Substitutions in a minibinder against a Chloroflexota phosphoesterase

The target is a phosphoesterase from a Chloroflexota bacterium.

Target sequence: MIRIGLISDTHIPHRLAALPPAVFEKLAGVDLILHAGDVDDLKVLAQLGRIAPTLGVRGNIHFQALAPNDRALPLALPLEIHGHRLLLTHGHLSLWHSLTDKRYGIQSLLGWRVDDGTVNRRLIRRLARAFPQAEIIIFGHSHKPCVERVDHQLFVNPGAVCPTPWASPSVGILHLAPGQVEVELLPLDR

Starting binder sequence: MRRIRRLRARVFFDLSPNHRLVIERDGGEIDVRVYSKNGDDRELLLRLRYRINENDRDPRLEDAEVNSDDAEEFKEPIEFRLRQFVPRRPR

A model of the two together, with the target as the first chain:
């Protein structure tokens, strides 16, 4: 099986000074790395590139919105790997979606009765409508890891590398073979 | 055992509203194609074939097919994407 490292929301240097050593340990030996956005500093992709080929997408309104070089990272990246149709995206399809998604995150942080998975479910619903032909959708943005199957589509959020109050830092591994798809979510703190 | 990792991946980029870039990797070989996006008639404007050598910083260009006078405008966008798709040798 091909092993694909899944990583998202590193926020280096804005929230985290450097990639934790655990990232390199958990992703050792993968064949490709997909970064689902909020890279902030492109040097992060180069550092991950020492493990395996690394592709990334543009995050929210942070660094990429203020750096008008849109040729650096796309908003969404279609891929085909061993016959599987993948879509790598952050999950914010517009600036407006990014602001709305932050509102739900704030409500969850304040302990209001918002389902812990509500942000991911909204993102999944949005992505399913936007990319109906993708079989596997890798996304980020919410900082909350998940693996969910909806109809014929598999949705994977590897979680965030940067610390958050509502989830342990994590990465993922996607295992692909013809007709086979398996996902592991790997905490970085154990 | 050190086997050559047999990653087979095809990646699709929009270079512009009118141009699509396809990068396809099969092990140590990379095939880069630029197409026009004129409706259903996709014209191949540029095709480049590279080989990855673990001892070199950059993939080695082995073949080129140039079908457009404007192909030079694709050089820098292709090089940027290609570097992200290929591991870089440490300095």
């Amino acid at each position: 099986m091909i092993r694909i490292g899944l990583i998202s929301d590193t926020h280096i240097p804005h929230r985290l000074a450097a990639l934790p050593p655990a990232v390199f340990e958990k992703l050792a030996g993968v064949d490709l790395i997909l970064h689902a956005g909020d890279v902030d500093d492109l040097k992060v992709l180069a550092q991950l590139g020492r493990i395996a080929p690394t592709l990334g997408v543009r995050g929210n309104i942070h660094f990429q919105a203020l750096a008008p070089n849109d040729r650096a990272l796309p908003l969404a990246l279609p891929l085909e790997i061993h016959g599987h149709r993948l879509l790598l995206t952050h999950g914010h399809l517009s600036l407006w979606h990014s602001l709305t998604d932050k509102r739900y995150g704030i409500q969850s942080l304040l302990g209001w009765r918002v389902d812990d998975g509500t942000v991911n479910r909204r993102l999944i619903r949005r992505l399913a409508r936007a990319f109906p032909q993708a079989e596997i959708i890798i996304f980020g943005h919410s900082h909350k890891p998940c693996v969910e199957r909806v109809d014929h589509q598999l949705f994977v959020n590897p979680g965030a590398v940067c610390p958050t109050p509502w989830a342990s830092p994590s990465v993922g591994i996607l295992h692909l073979a013809p007709g086979q798809v398996e996902v592991e979510l790997l905490p970085l703190d154990r | 055992m050190r086997r050559i990792r047999r990653l087979r991946a095809r990646v699709f980029f929009d270079l512009s509203p009118n141009h699509r870039l396809v990068i396809e990797r099969d092990g140590g070989e990379i095939d880069v194609r630029v197409y026009s996006k004129n409706g259903d008639d996709r014209e191949l404007l540029l095709r480049l074939r590279y080989r990855i050598n673990e001892n070199d910083r950059d993939p080695r260009l082995e073949d080129a097919e140039v079908n457009s006078d404007d192909a030079e405008e694709f050089k820098e966008p292709i090089e940027f994407r290609l570097r992200q798709f290929v591991p870089r040798r440490p300095r």

All structures and binding outcomes here are computed predictions, not measurements.

The first mutant combines Arg81Asn and Phe85Met in the binder's helix, where Arg81 hydrogen-bonds to the backbone of target Arg71 and Phe85 rests against target Leu55. The predicted effect is strongly negative. The binder can no longer be placed reliably, so neither substitution can be singled out. The starting sequence remains the working design.

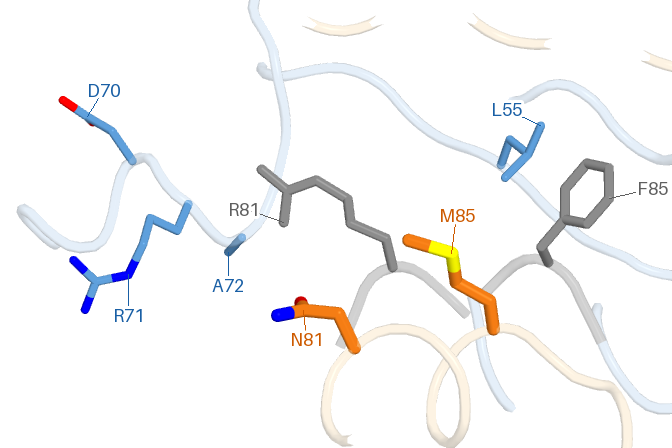
Arg81Asn and Phe85Met overlaid on the earlier pose near target Leu55 and Arg71, with old side chains gray, new ones orange and target residues blue. Each close-up shows one of several predicted models, with close polar atoms joined by dashes; the text goes by what most predictions agree on, which may be fewer bonds.

Leu7Phe and Arg88Ala alter two binder loops. Leu7 sits against target Leu32, while Arg88 only grazes target Gly49. Together they have a negative predicted effect. Phe7 leaves Leu32 for target Ile2, Asp31 and His82, and binder Arg8 stops packing against His82. Ala88 remains peripheral, so a poorly fitting ring is the likelier cause.

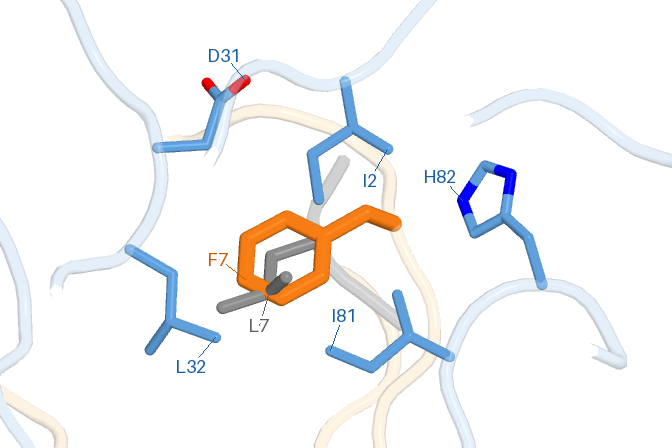
Leu7Phe beside target Ile2, Asp31, Leu32 and His82.

Arg10Lys falls in the binder's first strand, where Arg10 makes both a backbone hydrogen bond and a salt bridge with target Glu80. The predicted effect is neutral. Lysine keeps the backbone bond but loses the salt bridge, which therefore seems dispensable.

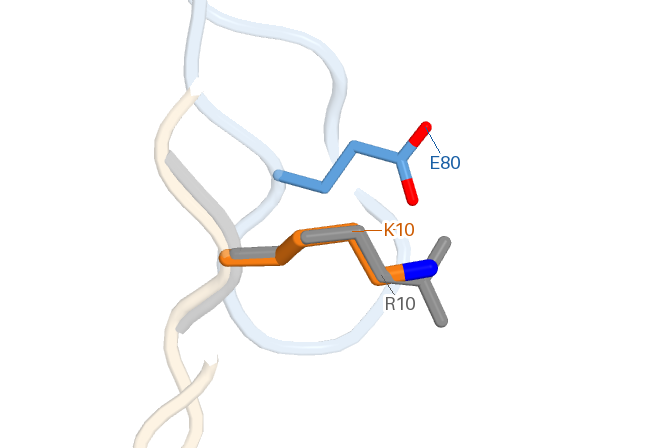
Arg10Lys opposite target Glu80.

Ala9Val and Phe13Tyr lie in the same strand. Ala9 scarcely reaches target Glu80 and Ile81, and Phe13 lies against target Leu77. For this pair the predicted effect is positive, and it becomes the working design. Val9 now packs against Ile81, Tyr13 retains Leu77, and binder Arg81 bonds to the backbone of target Asp70, though binder Val11 and Phe80 lose contact with target Leu55 and Ala72, respectively. Valine suits strands and adds nonpolar surface, a plausible benefit, but the credit belongs to the pair.

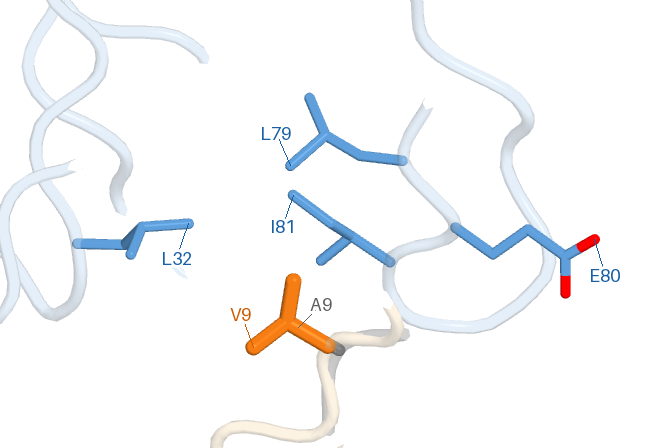
Ala9Val among target Leu32, Leu79, Glu80 and Ile81.

Phe12Ile replaces a ring that covers target Pro78 and Glu80 while its backbone bonds to Pro78. The prediction is essentially unchanged. Ile12 loses that bond and only brushes target Leu77 and Pro78, so the contacts do not explain the tolerance.

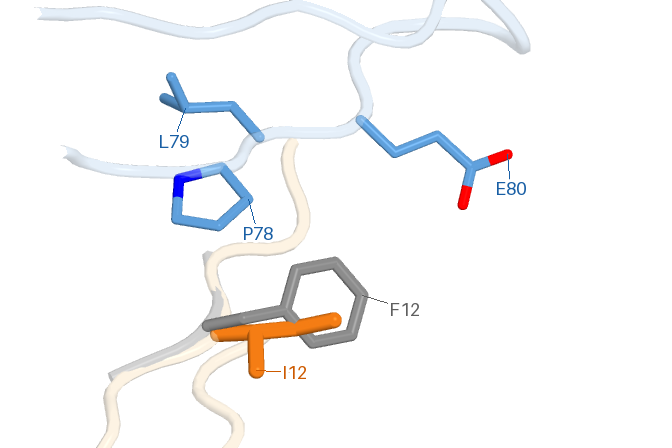
Phe12Ile near target Pro78, Leu79 and Glu80.

The next mutant joins Arg8Gln with Arg10Lys. Arg8 leans on target His82 and holds it through backbone hydrogen bonds, and Arg10 pairs with Glu80. The predicted effect is again neutral. Gln8 preserves these His82 contacts and adds a hydrogen bond, while the salt bridges to Glu80 and from binder Glu76 to target Arg71 disappear. Backbone pairing appears to matter more than these charges.

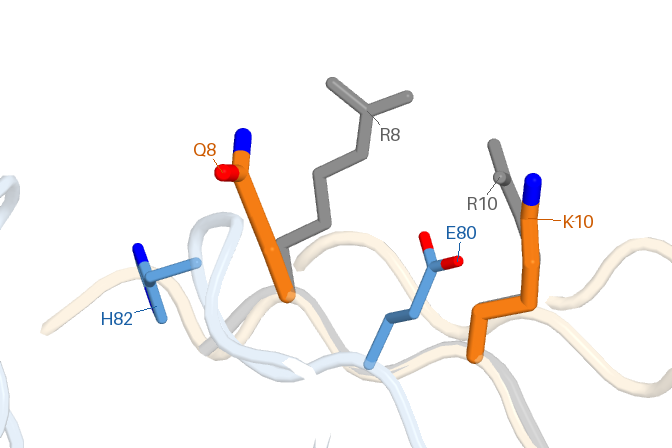
Arg8Gln and Arg10Lys alongside target His82 and Glu80.

Tyr13His and Arg81Ser change the ring on target Leu77 and the helix residue bonded to the Asp70 backbone. Here the predicted effect is negative. His13 shifts to target Pro74, and Ser81 makes no lasting contact. Histidine is probably a poorer partner for leucine, and serine too short to reach, but either loss could be responsible.

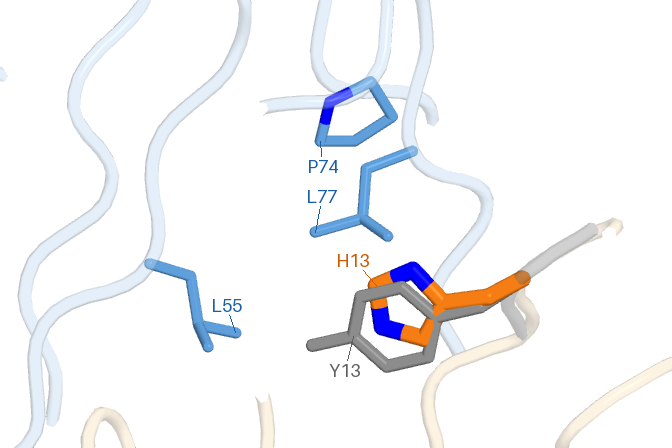
Tyr13His near target Leu55, Pro74 and Leu77.

Arg6Tyr and Leu7Gln sit in the loop before the strand, where Arg6 has a backbone hydrogen bond to target His82 and Leu7 contacts Leu32. Their predicted effect is negative. Tyr6 has no stable partner, Gln7 moves to His82, and binder Arg8 loses its backbone bonds there. Removing a nonpolar anchor may loosen this end of the strand, though Tyr6 could contribute.

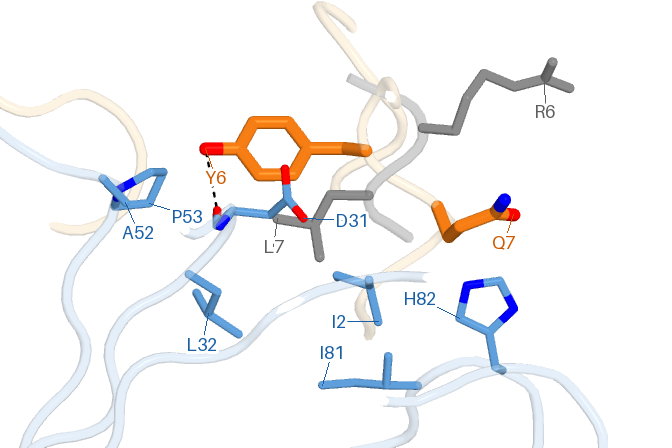
Arg6Tyr and Leu7Gln near target Asp31, Leu32 and His82.

Glu62Ile changes a strand residue with no persistent target contact, and comes with Arg88Lys, at a position whose backbone bonds to target Gly49 in the working design. Little changes in the prediction. Ile62 also finds no partner, and Lys88 keeps the bond, which needs no particular side chain.

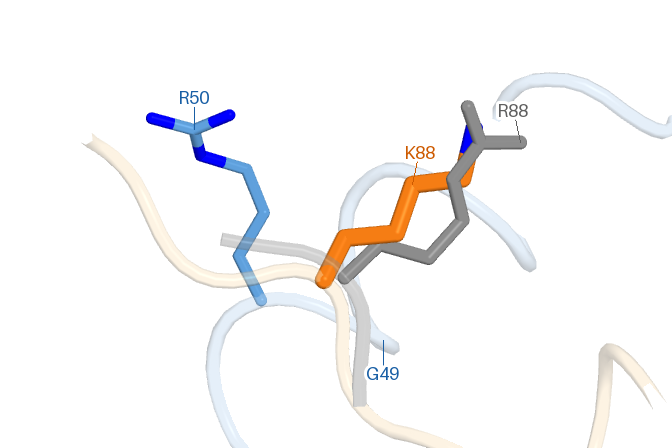
Arg88Lys beside target Gly49 and Arg50.

Arg88Lys is then made alone, at the same link to Gly49. Its predicted effect is also neutral. This time the bond is absent and lysine merely skims target Arg50, suggesting a loose contact that contributes little.

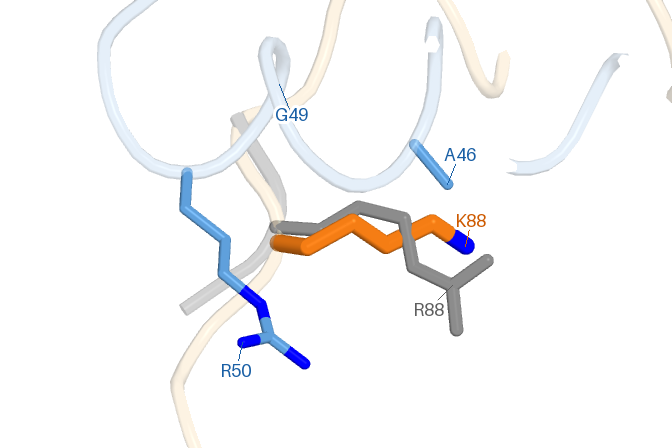
Arg88Lys near target Ala46, Gly49 and Arg50.

Tyr13Ile exchanges the ring on target Leu77 for a branched aliphatic side chain. The predicted effect is negative. Ile13 still touches Leu77, and the Glu76 salt bridge to target Arg71 is lost, although an earlier mutant shed it without penalty. A broad ring may fit better here, but the contacts do not settle the cause.

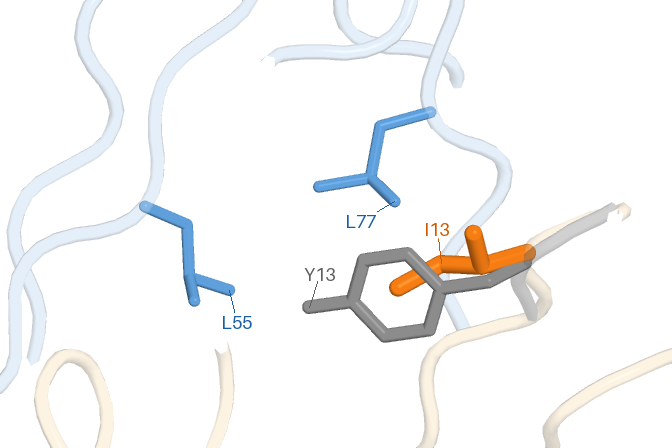
Tyr13Ile beside target Leu55 and Leu77.

Phe12Tyr adds a hydroxyl to the ring lying over target Pro78 and Glu80. The result is neutral in the prediction. Tyr12 keeps the existing contacts and gains a hydrogen bond to Glu80, which may offer little over the bonds both groups could make with water.

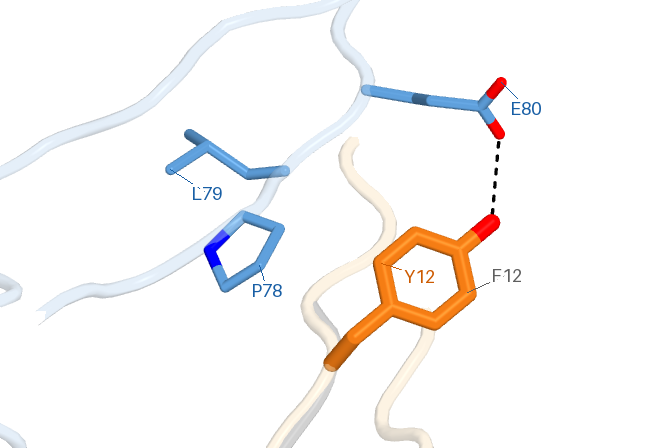
Phe12Tyr over target Pro78, Leu79 and Glu80.

Leu7Trp and Arg10Trp put large rings at the binder's contacts with Leu32 and Glu80. The combined predicted effect is negative. Trp7 turns toward target Ile2 and Asp31, and binder Arg6 and Arg8 lose their backbone bonds to His82. Trp10 stays paired with Glu80, and the strand gains packing on target Leu55 and Leu79. Those gains apparently cannot offset the disruption near His82, which echoes the other mutants at position 7.

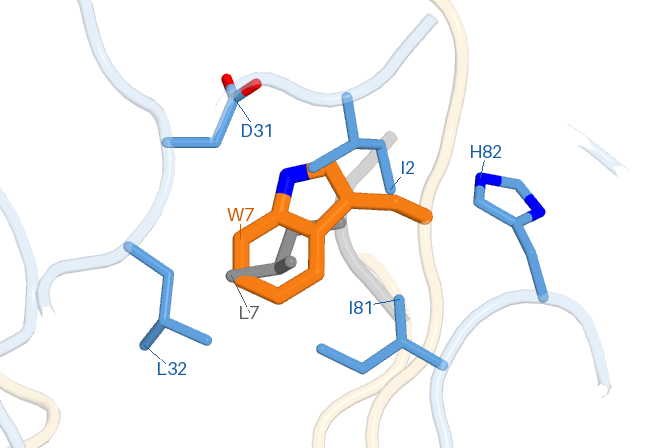
Leu7Trp near target Ile2, Asp31, Leu32 and His82.

Phe85Leu shrinks the helix side chain resting on target Leu55. Its predicted effect is positive, and the mutant becomes the working design. Leu85 keeps that contact, binder Val11 regains Leu55, and binder Phe12 now reaches target Leu79. Leucine may let the helix and strand settle together against this nonpolar patch. Methionine, tried only with Arg81Asn, leaves it unclear whether other smaller residues would do so.

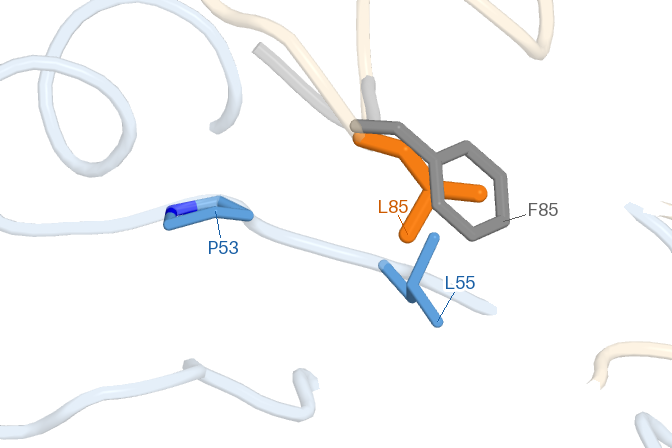
Phe85Leu beside target Pro53 and Leu55.

Arg10Lys is revisited in this background, where Arg10 still has its backbone bond and salt bridge with target Glu80. Once more the predicted effect is neutral. Only the backbone bond survives, and it appears to be enough.

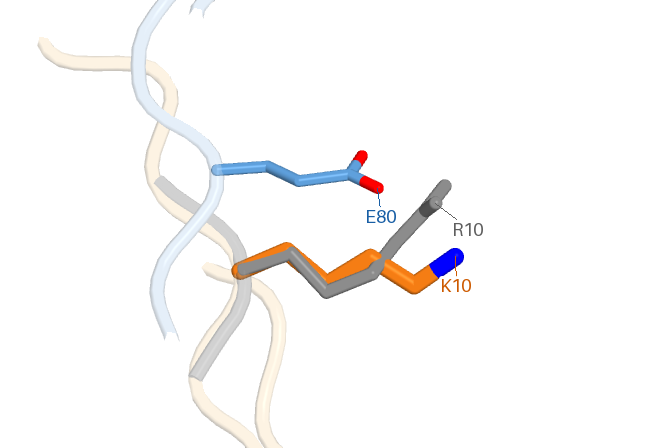
Arg10Lys next to target Glu80.

Gln84Met alters a helix residue whose backbone bonds to target Thr54. The predicted effect is negligible, so the working design stands. Met84 retains the bond and adds contact with Leu55, perhaps redundantly, since binder Val11 and Leu85 already cover it.

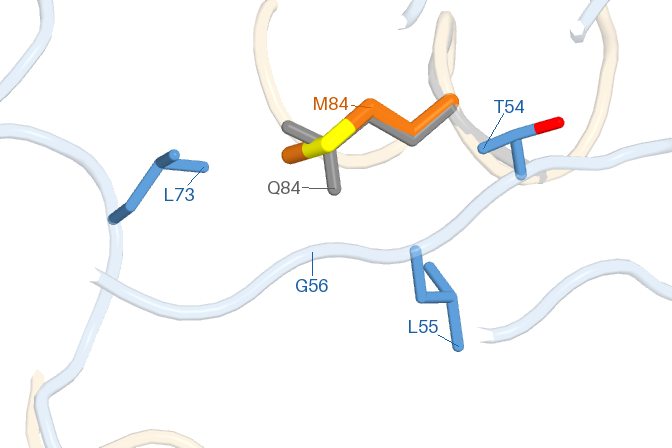
Gln84Met near target Thr54, Leu55, Gly56 and Leu73.

The best design carries Ala9Val, Phe13Tyr and Phe85Leu. It is predicted to bind better than the start, with a confidently modelled interface.

Final binder sequence: MRRIRRLRVRVFYDLSPNHRLVIERDGGEIDVRVYSKNGDDRELLLRLRYRINENDRDPRLEDAEVNSDDAEEFKEPIEFRLRQLVPRRPR

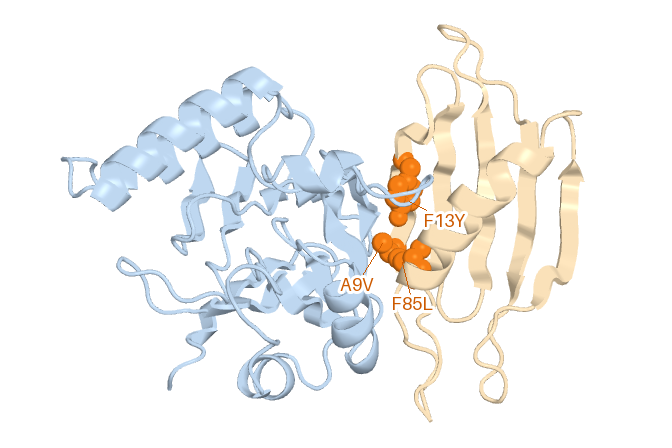
The final complex, with the target pale blue, the binder pale orange and the side chains that differ from the start as orange spheres.

The predictions favor a binder strand that pairs through backbone bonds at positions 8, 10 and 12 with target His82, Glu80 and Pro78. These positions tolerate some side-chain changes, and extra polar bonds there bring no predicted gain. The intervening positions call for nonpolar packing: Val9 on target Ile81, Val11 on Leu55, Leu77 and Leu79, and a phenylalanine or tyrosine at 13 on Leu77. In the helix, leucine is favored over phenylalanine at 85 against Leu55, beside the backbone bond from position 84 to Thr54. Binder Pro77, Phe80 and Pro87 complete the modelled interface, while positions 62 and 88 seem to offer little.

The predictions argue against isoleucine at 13. More tentatively, because each came with a second substitution, they disfavor histidine at 13, short polar residues at 81, methionine at 85, and bulky or polar replacements for Leu7, all of which give up target Leu32 and accompany lost contacts between binder Arg8 and target His82.